# Nanobody edits at a mixed apolar and charged site on an ArsR regulator

This site asks a binder to cover an exposed tryptophan and several helical valines while accommodating the lysines, aspartates, arginine and histidine around them. Burying apolar surface is generally favorable, but polar groups that lose their water need new partners. The target is an ArsR family transcriptional regulator from the TACK group of archaea. All structures and binding changes here are computed by a model, not measured.

Target sequence: MLKLDEEKKRFIEAIGNPSRLKILLVLWKSDKELTVYKICQHTGLGRSAVARHVLMLVNAGLVSRRIYGEIPVYALNTDEPRVRGMVDFFVKTKI

Starting nanobody: QVQLVESGGGLVQAGGSLRLSCAASGSDLYVFYMGWYRQAPGKQREVVATSNGLGDTDYADSVKGRFTISRDNDKNTVDLQMNNLKPEDTADYYCRARVYSSSSWGRDYWGQGTQVTVSS

Co-folded model of the target and the binder:
Amino acid sequence: MLKLDEEKKRFIEAIGNPSRLKILLVLWKSDKELTVYKICQHTGLGRSAVARHVLMLVNAGLVSRRIYGEIPVYALNTDEPRVRGMVDFFVKTKI
Amino acid sequence: QVQLVESGGGLVQAGGSLRLSCAASGSDLYVFYMGWYRQAPGKQREVVATSNGLGDTDYADSVKGRFTISRDNDKNTVDLQMNNLKPEDTADYYCRARVYSSSSWGRDYWGQGTQVTVSS
């Protein structure tokens, strides 16, 4: 029987969705923190979908959130080991 | 090992054009962004233009409309097309790349520079 603790379950759920993977790839390839608007532009996803997905990624510890004059911006949480492993996978598979 | 090699500098008359090129080489790497910086004698190094992995570009106000950065992600090269050059564009131009590799998380590399001189 496969046994996963809650942290592993959250990670699998967070990356087990194509839209969230697109958001992660866009944040990976950006050199700056991005607003929801910029994430929408680069992913082609709608605003409410991006807002919901990015919150799920923040709650899973994969994305960090900061506020600039009441406007939230997002970036990969590069301190998280699972993010570093995911990015290494992206690089090695040339996504 | 990551290496950056610049080319294309030289002497040009005001109003003229030059194209700078920079290539990043190394194995198993991802280049977050590439860009051009410049330093005139007695001045601090300043950003000229950058291009990231999504195709977003950014320019210093002093060069907007005259300089165009372009990037080839397959070759890991970045070019700077400089048009309508002015004497105040005279500087050493440096390529910068921020690179991820399996042994590092986001490290900056600099080229050795190429001199651009614009005569009046």
């Amino acid at each position: 029987m496969l046994k996963l603790d809650e942290e592993k379950k959250r990670f699998i759920e967070a990356i087990g969705n194509p839209s969230r993977l697109k958001i992660l790839l866009v944040l990976w390839k950006s050199d700056k923190e991005l607003t929801v608007y910029k994430i929408c532009q680069h992913t082609g996803l709608g605003r409410s979908a991006v807002a919901r997905h990015v919150l799920m990624l923040v709650n899973a510890g994969l994305v960090s959130r900061r506020i600039y004059g009441e406007i939230p911006v997002y970036a990969l949480n590069t301190d998280e080991p699972r993010v570093r492993g995911m990015v290494d996978f992206f690089v090695k598979t040339k996504i | 090992q990551v290496q950056l090699v610049e080319s294309g500098g030289g002497l040009v008359q005001a109003g003229g054009s030059l194209r700078l090129s920079c290539a990043a080489s190394g194995s198993d790497l991802y280049v977050f962004y590439m860009g051009w910086y410049r330093q005139a004698p007695g001045k601090q190094r300043e950003v000229v233009a950058t291009s990231n992995g999504l195709g977003d570009t950014d320019y210093a106000d002093s060069v907007k409309g005259r300089f165009t950065i372009s990037r080839d992600n397959d070759k890991n090269t970045v070019d700077l097309q400089m048009n309508n050059l002015k004497p105040e564009d005279t500087a050493d131009y440096y390529c910068r790349a921020r690179v991820y590799s399996s042994s590092s998380w986001g490290r900056d590399y600099w080229g050795q520079g190429t001199q651009v001189t614009v005569s009046s």

Residues are numbered sequentially along each chain, not by an antibody scheme. In the starting binder, Tyr30 and Phe32 of CDR1 rest against target Trp28. In CDR2, Asn52 hydrogen-bonds to target Asp31, Leu54 nestles among target Val26, Lys29, Ser30 and His42, Asp56 hydrogen-bonds to that histidine, and Asp58 pairs with target Lys32. In CDR3, Tyr100 and Trp105 lie along the target helix around Val87.

Each mutant is made from, and compared with, the best design so far, called the parent. All edits are in the binder.

## Tyr33Met and Gly53Gln

With Tyr33Met in CDR1 and Gly53Gln in CDR2, computed binding goes up. Methionine settles against target Asp31, which tyrosine only grazes. Glycine offers target Lys29 a backbone hydrogen bond, whereas glutamine packs against it. Elsewhere, binder Asp56 gains a salt bridge to target Lys38, and binder Trp105 reaches target Val83. A closer overall fit may explain the gain, though neither edit is isolated. Both are carried forward.

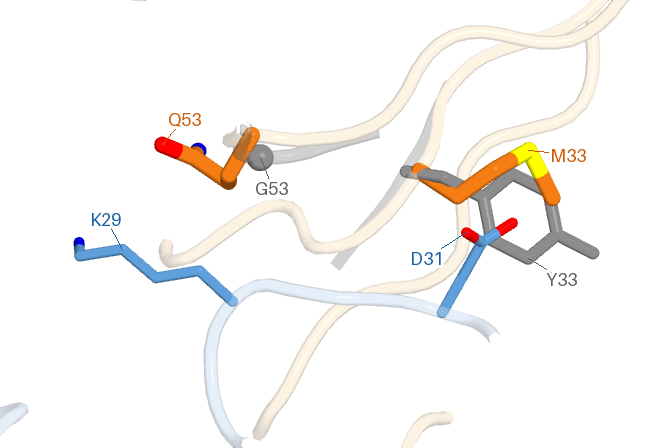
Gly53Gln and Tyr33Met beside target Lys29 and Asp31, with old side chains gray, new ones orange and target residues blue. In every panel, a dashed line is a polar contact in that particular model; some don't hold up in repeat predictions, and the text doesn't count them.

## Leu54Val and Asp58Phe

The CDR2 pair Leu54Val and Asp58Phe ranks far lower, and the model cannot place the binder reliably. Valine may be too short for leucine's niche between target Val26 and His42, while phenylalanine cannot form the salt bridge to target Lys32. The parent stays.

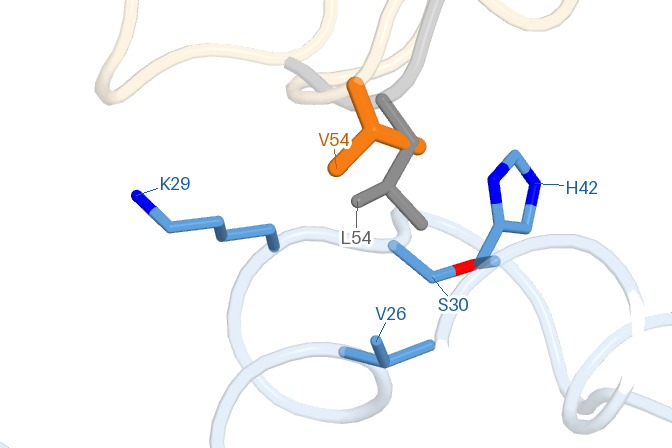
Leu54Val laid onto the parent's pose, with target Val26, Lys29, Ser30 and His42.

## Tyr100Asn and Ser102Gly

Computed binding goes down with Tyr100Asn and Ser102Gly in CDR3. Tyrosine covers target Trp28, Val87 and Val91 and hydrogen-bonds to Asp88; asparagine merely brushes target Asp31 and Thr78. Binder position 102 loses its backbone hydrogen bond to target Arg84. The pose shifts, with CDR1 trading its packing against target Trp28 for contacts with Lys94 and Ile95. Losing the aromatic ring is a plausible cause, and neither edit is kept.

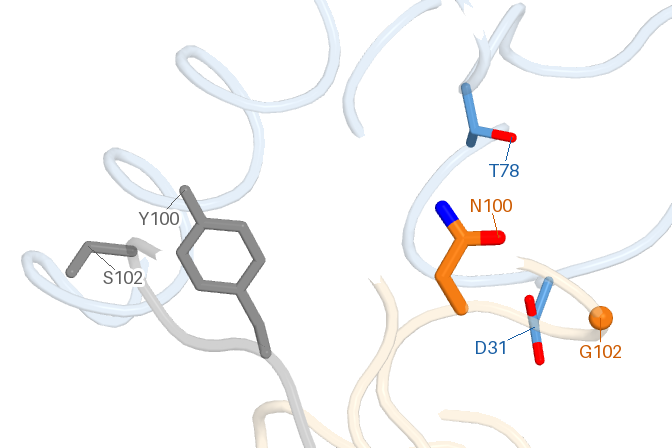
Tyr100Asn and Ser102Gly near target Asp31 and Thr78, with the parent laid onto the new pose.

## Tyr30Leu and Asp56Tyr

Combining Tyr30Leu with Asp56Tyr sends computed binding sharply down and leaves no dependable pose. In the parent, binder Tyr30 lies against target Trp28 and hydrogen-bonds to it, while binder Asp56 engages target Lys38 and His42. Leucine lacks the hydroxyl and tyrosine lacks the charge, so both CDR1 and CDR2 probably lose polar anchoring.

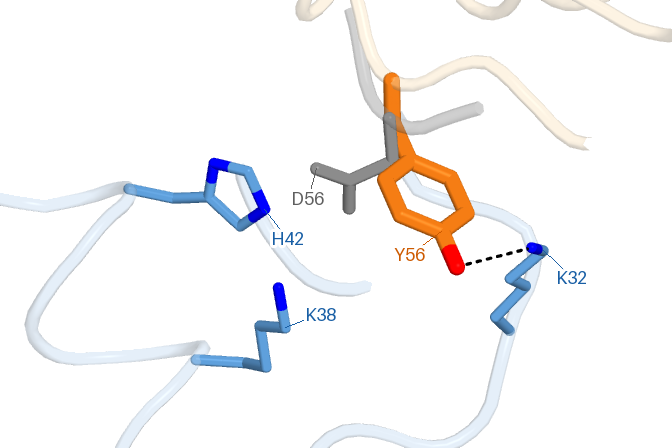
Asp56Tyr with target Lys32, Lys38 and His42.

## Leu54Asn and Tyr100Phe

The mutant carrying Leu54Asn and Tyr100Phe ranks far below the parent. Its placement is uncertain, so any explanation rests on chemistry. Asparagine is close to leucine in size but would bring an amide next to apolar target Val26. Phenylalanine keeps the ring but has no hydroxyl to offer target Asp88.

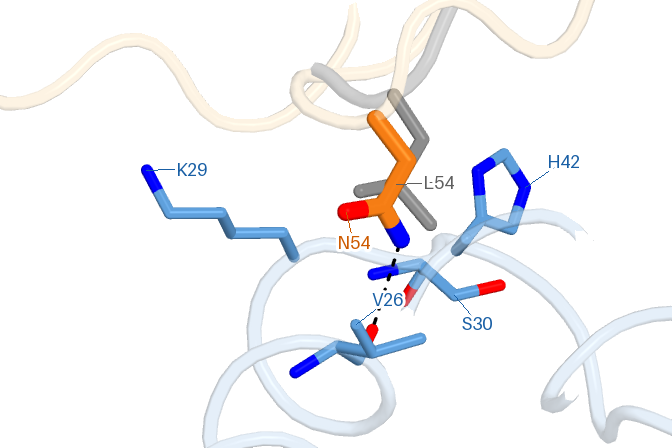
Leu54Asn among target Val26, Lys29, Ser30 and His42.

## Tyr30Asp and Leu54Ile

Tyr30Asp with Leu54Ile ranks lower. Aspartate hardly reaches target Trp28, giving up tyrosine's packing and hydrogen bond. Isoleucine keeps target Lys29, Ser30 and His42 but misses Val26, which suggests that branching matters as well as hydrophobicity. Binder Met33 and Asn52 also let go of target Asp31, the asparagine turning to target Ser30. The parent is unchanged.

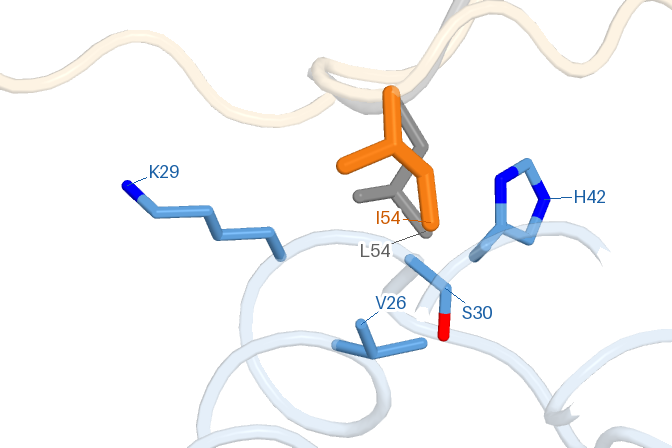
Leu54Ile with target Val26, Lys29, Ser30 and His42.

## Leu54Tyr and Ser104Asn

Leu54Tyr and Ser104Asn together bring computed binding far down, and no trustworthy pose emerges. Binder Ser104, in CDR3, only skims target Arg84 in the parent. Suspicion therefore falls more on tyrosine, which may be too bulky for the space leucine fills, although the pair does not separate the effects.

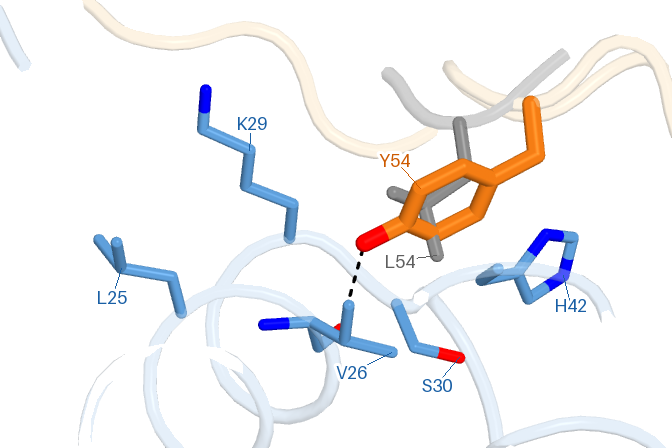
Leu54Tyr beside target Leu25, Val26, Lys29, Ser30 and His42.

## Ser102Leu and Ser104Gly

The CDR3 edits Ser102Leu and Ser104Gly rank below the parent. Leucine finds target Val91, but the backbone hydrogen bond from position 102 to target Arg84 disappears. Glycine makes no lasting contact, and binder Trp105 loses target Val83. The added apolar contact apparently does not repay the disturbance to the loop.

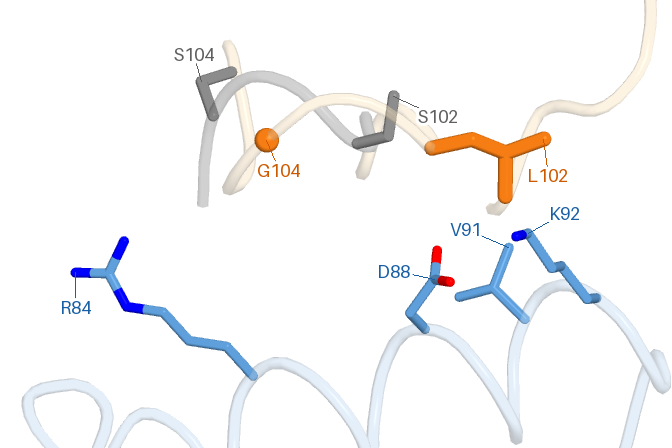
Ser102Leu and Ser104Gly with target Arg84, Asp88, Val91 and Lys92.

## Tyr30Leu and Leu54Glu

Computed binding drops steeply with Tyr30Leu and Leu54Glu, and the binder's position becomes unclear. Leucine cannot reproduce tyrosine's hydrogen bond to target Trp28. Glutamate might seem a match for target Lys29, but partly burying a charge beside target Val26 probably costs more than that pairing could return.

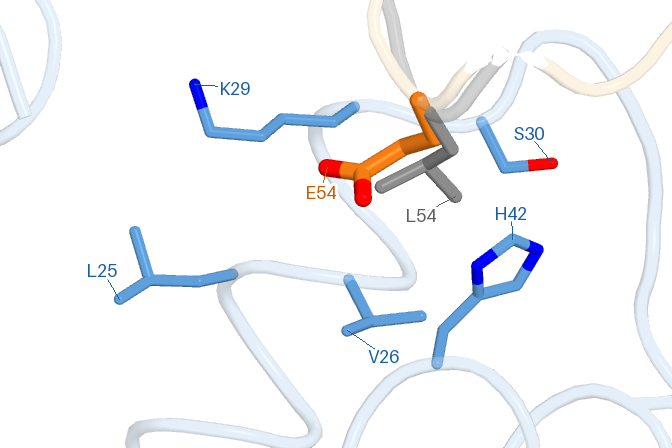
Leu54Glu laid onto the parent's pose, with target Leu25, Val26, Lys29, Ser30 and His42.

## Asp56Glu and Trp105Ser

Asp56Glu plus Trp105Ser ranks far lower, without a reliable pose. Binder Trp105 spans target Trp28, Thr78, Val83, Arg84 and Val87, a surface serine is much too small to cover. Glutamate preserves the charge at position 56, though its extra length may misalign it with target Lys38 and His42.

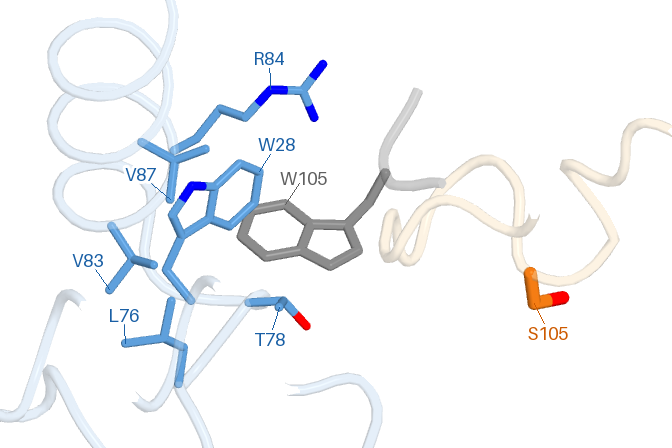
Trp105Ser laid onto the parent's pose, with target Trp28, Leu76, Thr78, Val83, Arg84 and Val87.

## Asp56Tyr and Ser103Trp

With Asp56Tyr and Ser103Trp, computed binding again goes far down, and the model settles on no convincing arrangement. The acid facing target Lys38 is gone, and a large indole replaces a CDR3 serine that only brushes target Arg84. Lost charge pairing, crowding or both could be responsible.

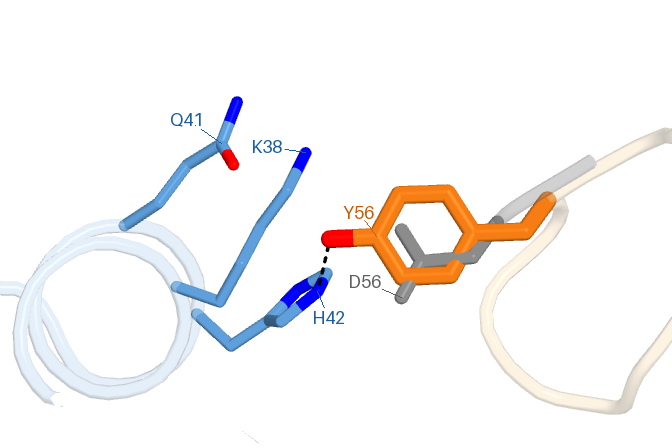
Asp56Tyr near target Lys38, Gln41 and His42.

## Asp56Gly and Tyr100His

A large fall in rank follows Asp56Gly and Tyr100His, and the pose is undetermined. Glycine has no side chain for target Lys38 or His42. Histidine is aromatic, but smaller and more polar than tyrosine, so it is probably a poorer cover for target Trp28, Val87 and Val91.

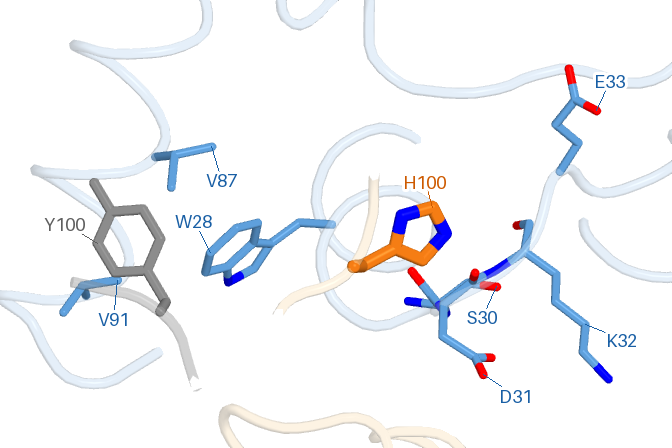
Tyr100His laid onto the parent's pose, with target residues including Trp28, Asp31, Val87 and Val91.

## Tyr30Arg and Ser104Asn

Tyr30Arg and Ser104Asn lower computed binding. Neither new side chain holds a steady contact, and the pose shifts. Binder Phe32 leaves target Trp28 and binder Asn52 leaves target Asp31, while binder Gln53 moves onto the tryptophan and binder Val31 meets target Lys94. This is consistent with Tyr30 helping to hold CDR1 in register. The parent remains.

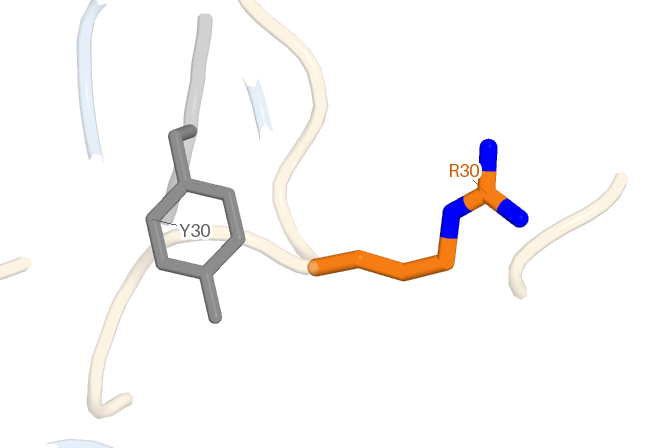
Tyr30Arg with the parent laid onto the new pose and no target residue near enough to draw.

## Asn52Thr and Asp58Asn

The mutant with Asn52Thr and Asp58Asn ranks far lower and cannot be placed with confidence. Both CDR2 edits look mild. However, the shorter, branched threonine may miss the hydrogen bond to target Asp31, and neutral asparagine cannot sustain a salt bridge to target Lys32.

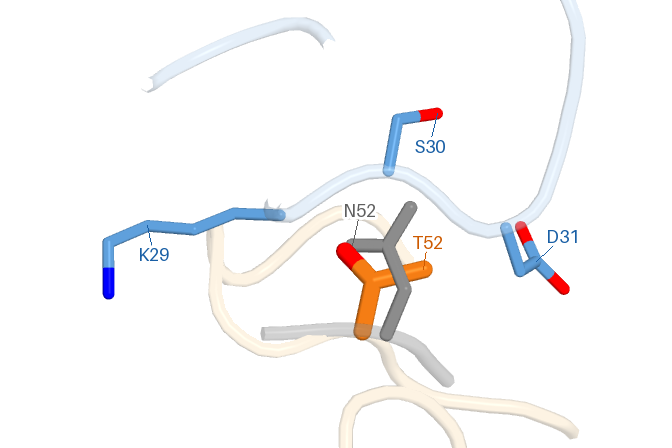
Asn52Thr beside target Lys29, Ser30 and Asp31.

## Phe32Lys and Asn52Asp

With Phe32Lys and Asn52Asp, computed binding goes sharply up. Like phenylalanine, the binder's new lysine lies against target Trp28, and it adds a hydrogen bond to that residue's backbone. Binder Asp52 fits against target Ser30 and Asp31, hydrogen-bonding to the backbone of Asp31 where asparagine bonds to its side chain.

An acid beside an acid looks unpromising, but a backbone NH is a good partner for a carboxylate, as a backbone carbonyl is for lysine. Recognition of the target's main chain may thus explain the gain, which belongs to the pair. Both edits join the parent.

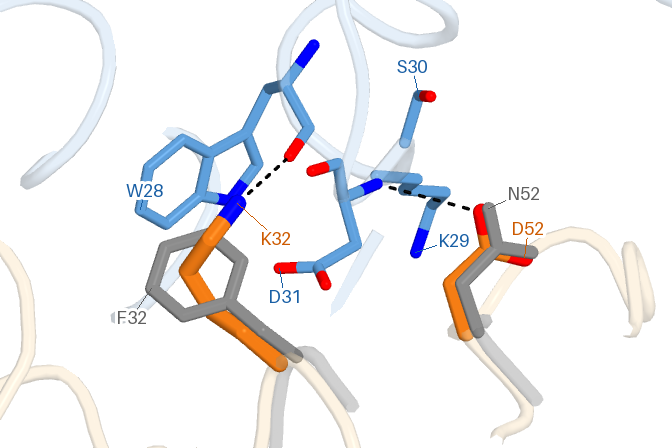
Asn52Asp and Phe32Lys with target Trp28, Lys29, Ser30 and Asp31.

## Met33Tyr and Tyr100Gln

The reversion Met33Tyr, together with Tyr100Gln, ranks far below the new parent. Position 33 contacts target Asp31 with either side chain. Glutamine, however, only grazes target Trp28, Val87 and Val91 and loses the bond to Asp88. CDR1 loosens too: binder Tyr30 loses its hydrogen bond to target Trp28 and its contact with Val91, and binder Lys32 stops packing against the tryptophan. The ring at position 100 may therefore support its neighbors. Neither edit is kept.

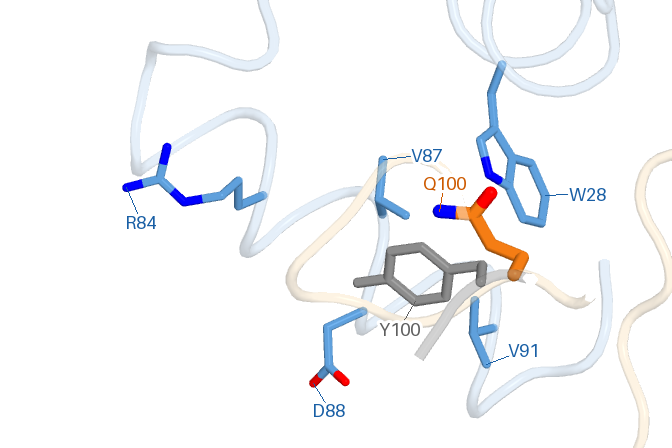
Tyr100Gln with target Trp28, Arg84, Val87, Asp88 and Val91.

## Asp52Glu and Asp56Val

Asp52Glu and Asp56Val take computed binding far down. Glutamate retains the backbone hydrogen bond to target Asp31 but no longer rests on Ser30. Valine gives up the salt bridge to target Lys38 and the hydrogen bond to His42, making only faint contact with target Lys32 and His42. Binder Gln53 also loses a hydrogen bond to target Lys29. The missing acid at position 56 is the likelier cause, and the parent stands.

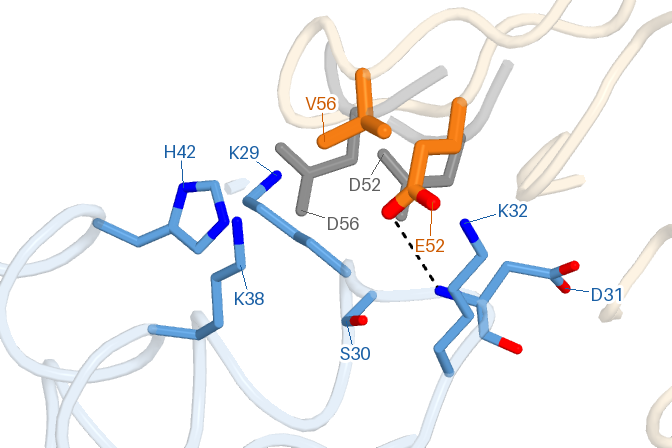
Asp52Glu and Asp56Val with target Lys29, Ser30, Asp31, Lys32, Lys38 and His42.

## Thr57Ala and Ser102Gly

Thr57Ala with Ser102Gly ranks higher. Position 57, in CDR2, has no lasting target contact before or after. Binder Gly102 makes a backbone hydrogen bond to target Arg84, where this parent's serine only skims Arg84 and Asp88. Binder Lys32 gains a bond to the backbone of target Ser30, while binder Gln53 loses a side-chain bond to target Lys29.

Glycine's flexibility may help CDR3 settle, but the same edit makes no steady contact in the lower-ranked mutant with Tyr100Asn, so any benefit seems to depend on context. The contacts do not explain what Ala57 contributes. Both edits are kept.

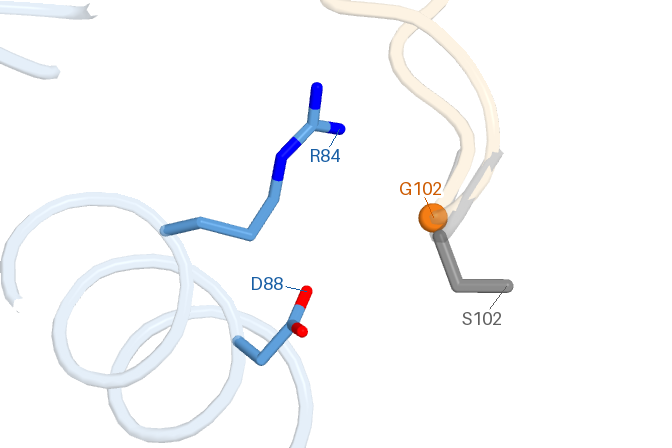
Ser102Gly beside target Arg84 and Asp88.

## The resulting design

The best design overall carries Phe32Lys, Tyr33Met, Asn52Asp, Gly53Gln, Thr57Ala and Ser102Gly. It ranks far above the start, and its interface is predicted with confidence.

Final sequence: QVQLVESGGGLVQAGGSLRLSCAASGSDLYVKMMGWYRQAPGKQREVVATSDQLGDADYADSVKGRFTISRDNDKNTVDLQMNNLKPEDTADYYCRARVYSGSSWGRDYWGQGTQVTVSS

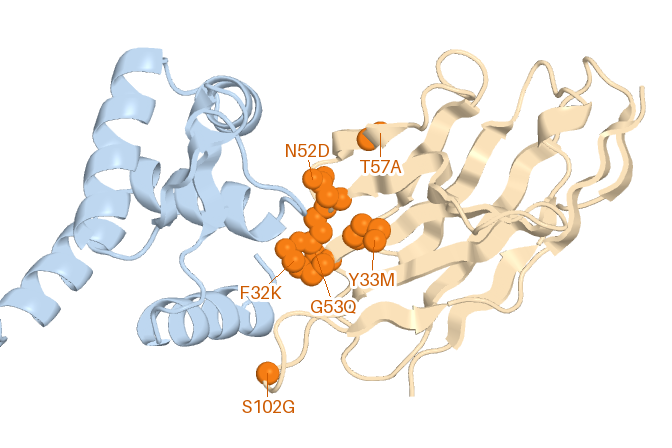
The whole final complex, with the target pale blue, the binder pale orange and side chains that differ from the start as orange spheres.

## What this target wants

Because every mutant carries paired edits, preferences at single positions are inferences. The predictions favor large aromatic side chains over target Trp28, Val87 and Val91: tyrosine at binder positions 30 and 100, each combining packing with a hydrogen bond, and tryptophan at 105. In CDR2 they favor leucine at 54, reaching target Val26, and aspartates at 56 and 58, facing target Lys38 and Lys32 respectively. Every mutant that alters one of these positions ranks lower.

The predicted gains come from around that core. Binder Lys32 and Asp52 hydrogen-bond to the target backbone between Trp28 and Asp31, and binder Met33 and Gln53 add packing along the same stretch. Glycine at 102, accompanied by Ala57 and with Tyr100 in place, suits a backbone contact with target Arg84.

The predictions argue against replacing the core aromatics, changing the shape or polarity of Leu54, removing the CDR2 acids, or adding bulk at binder positions 102 to 104. At the core positions, even conservative edits deserve caution.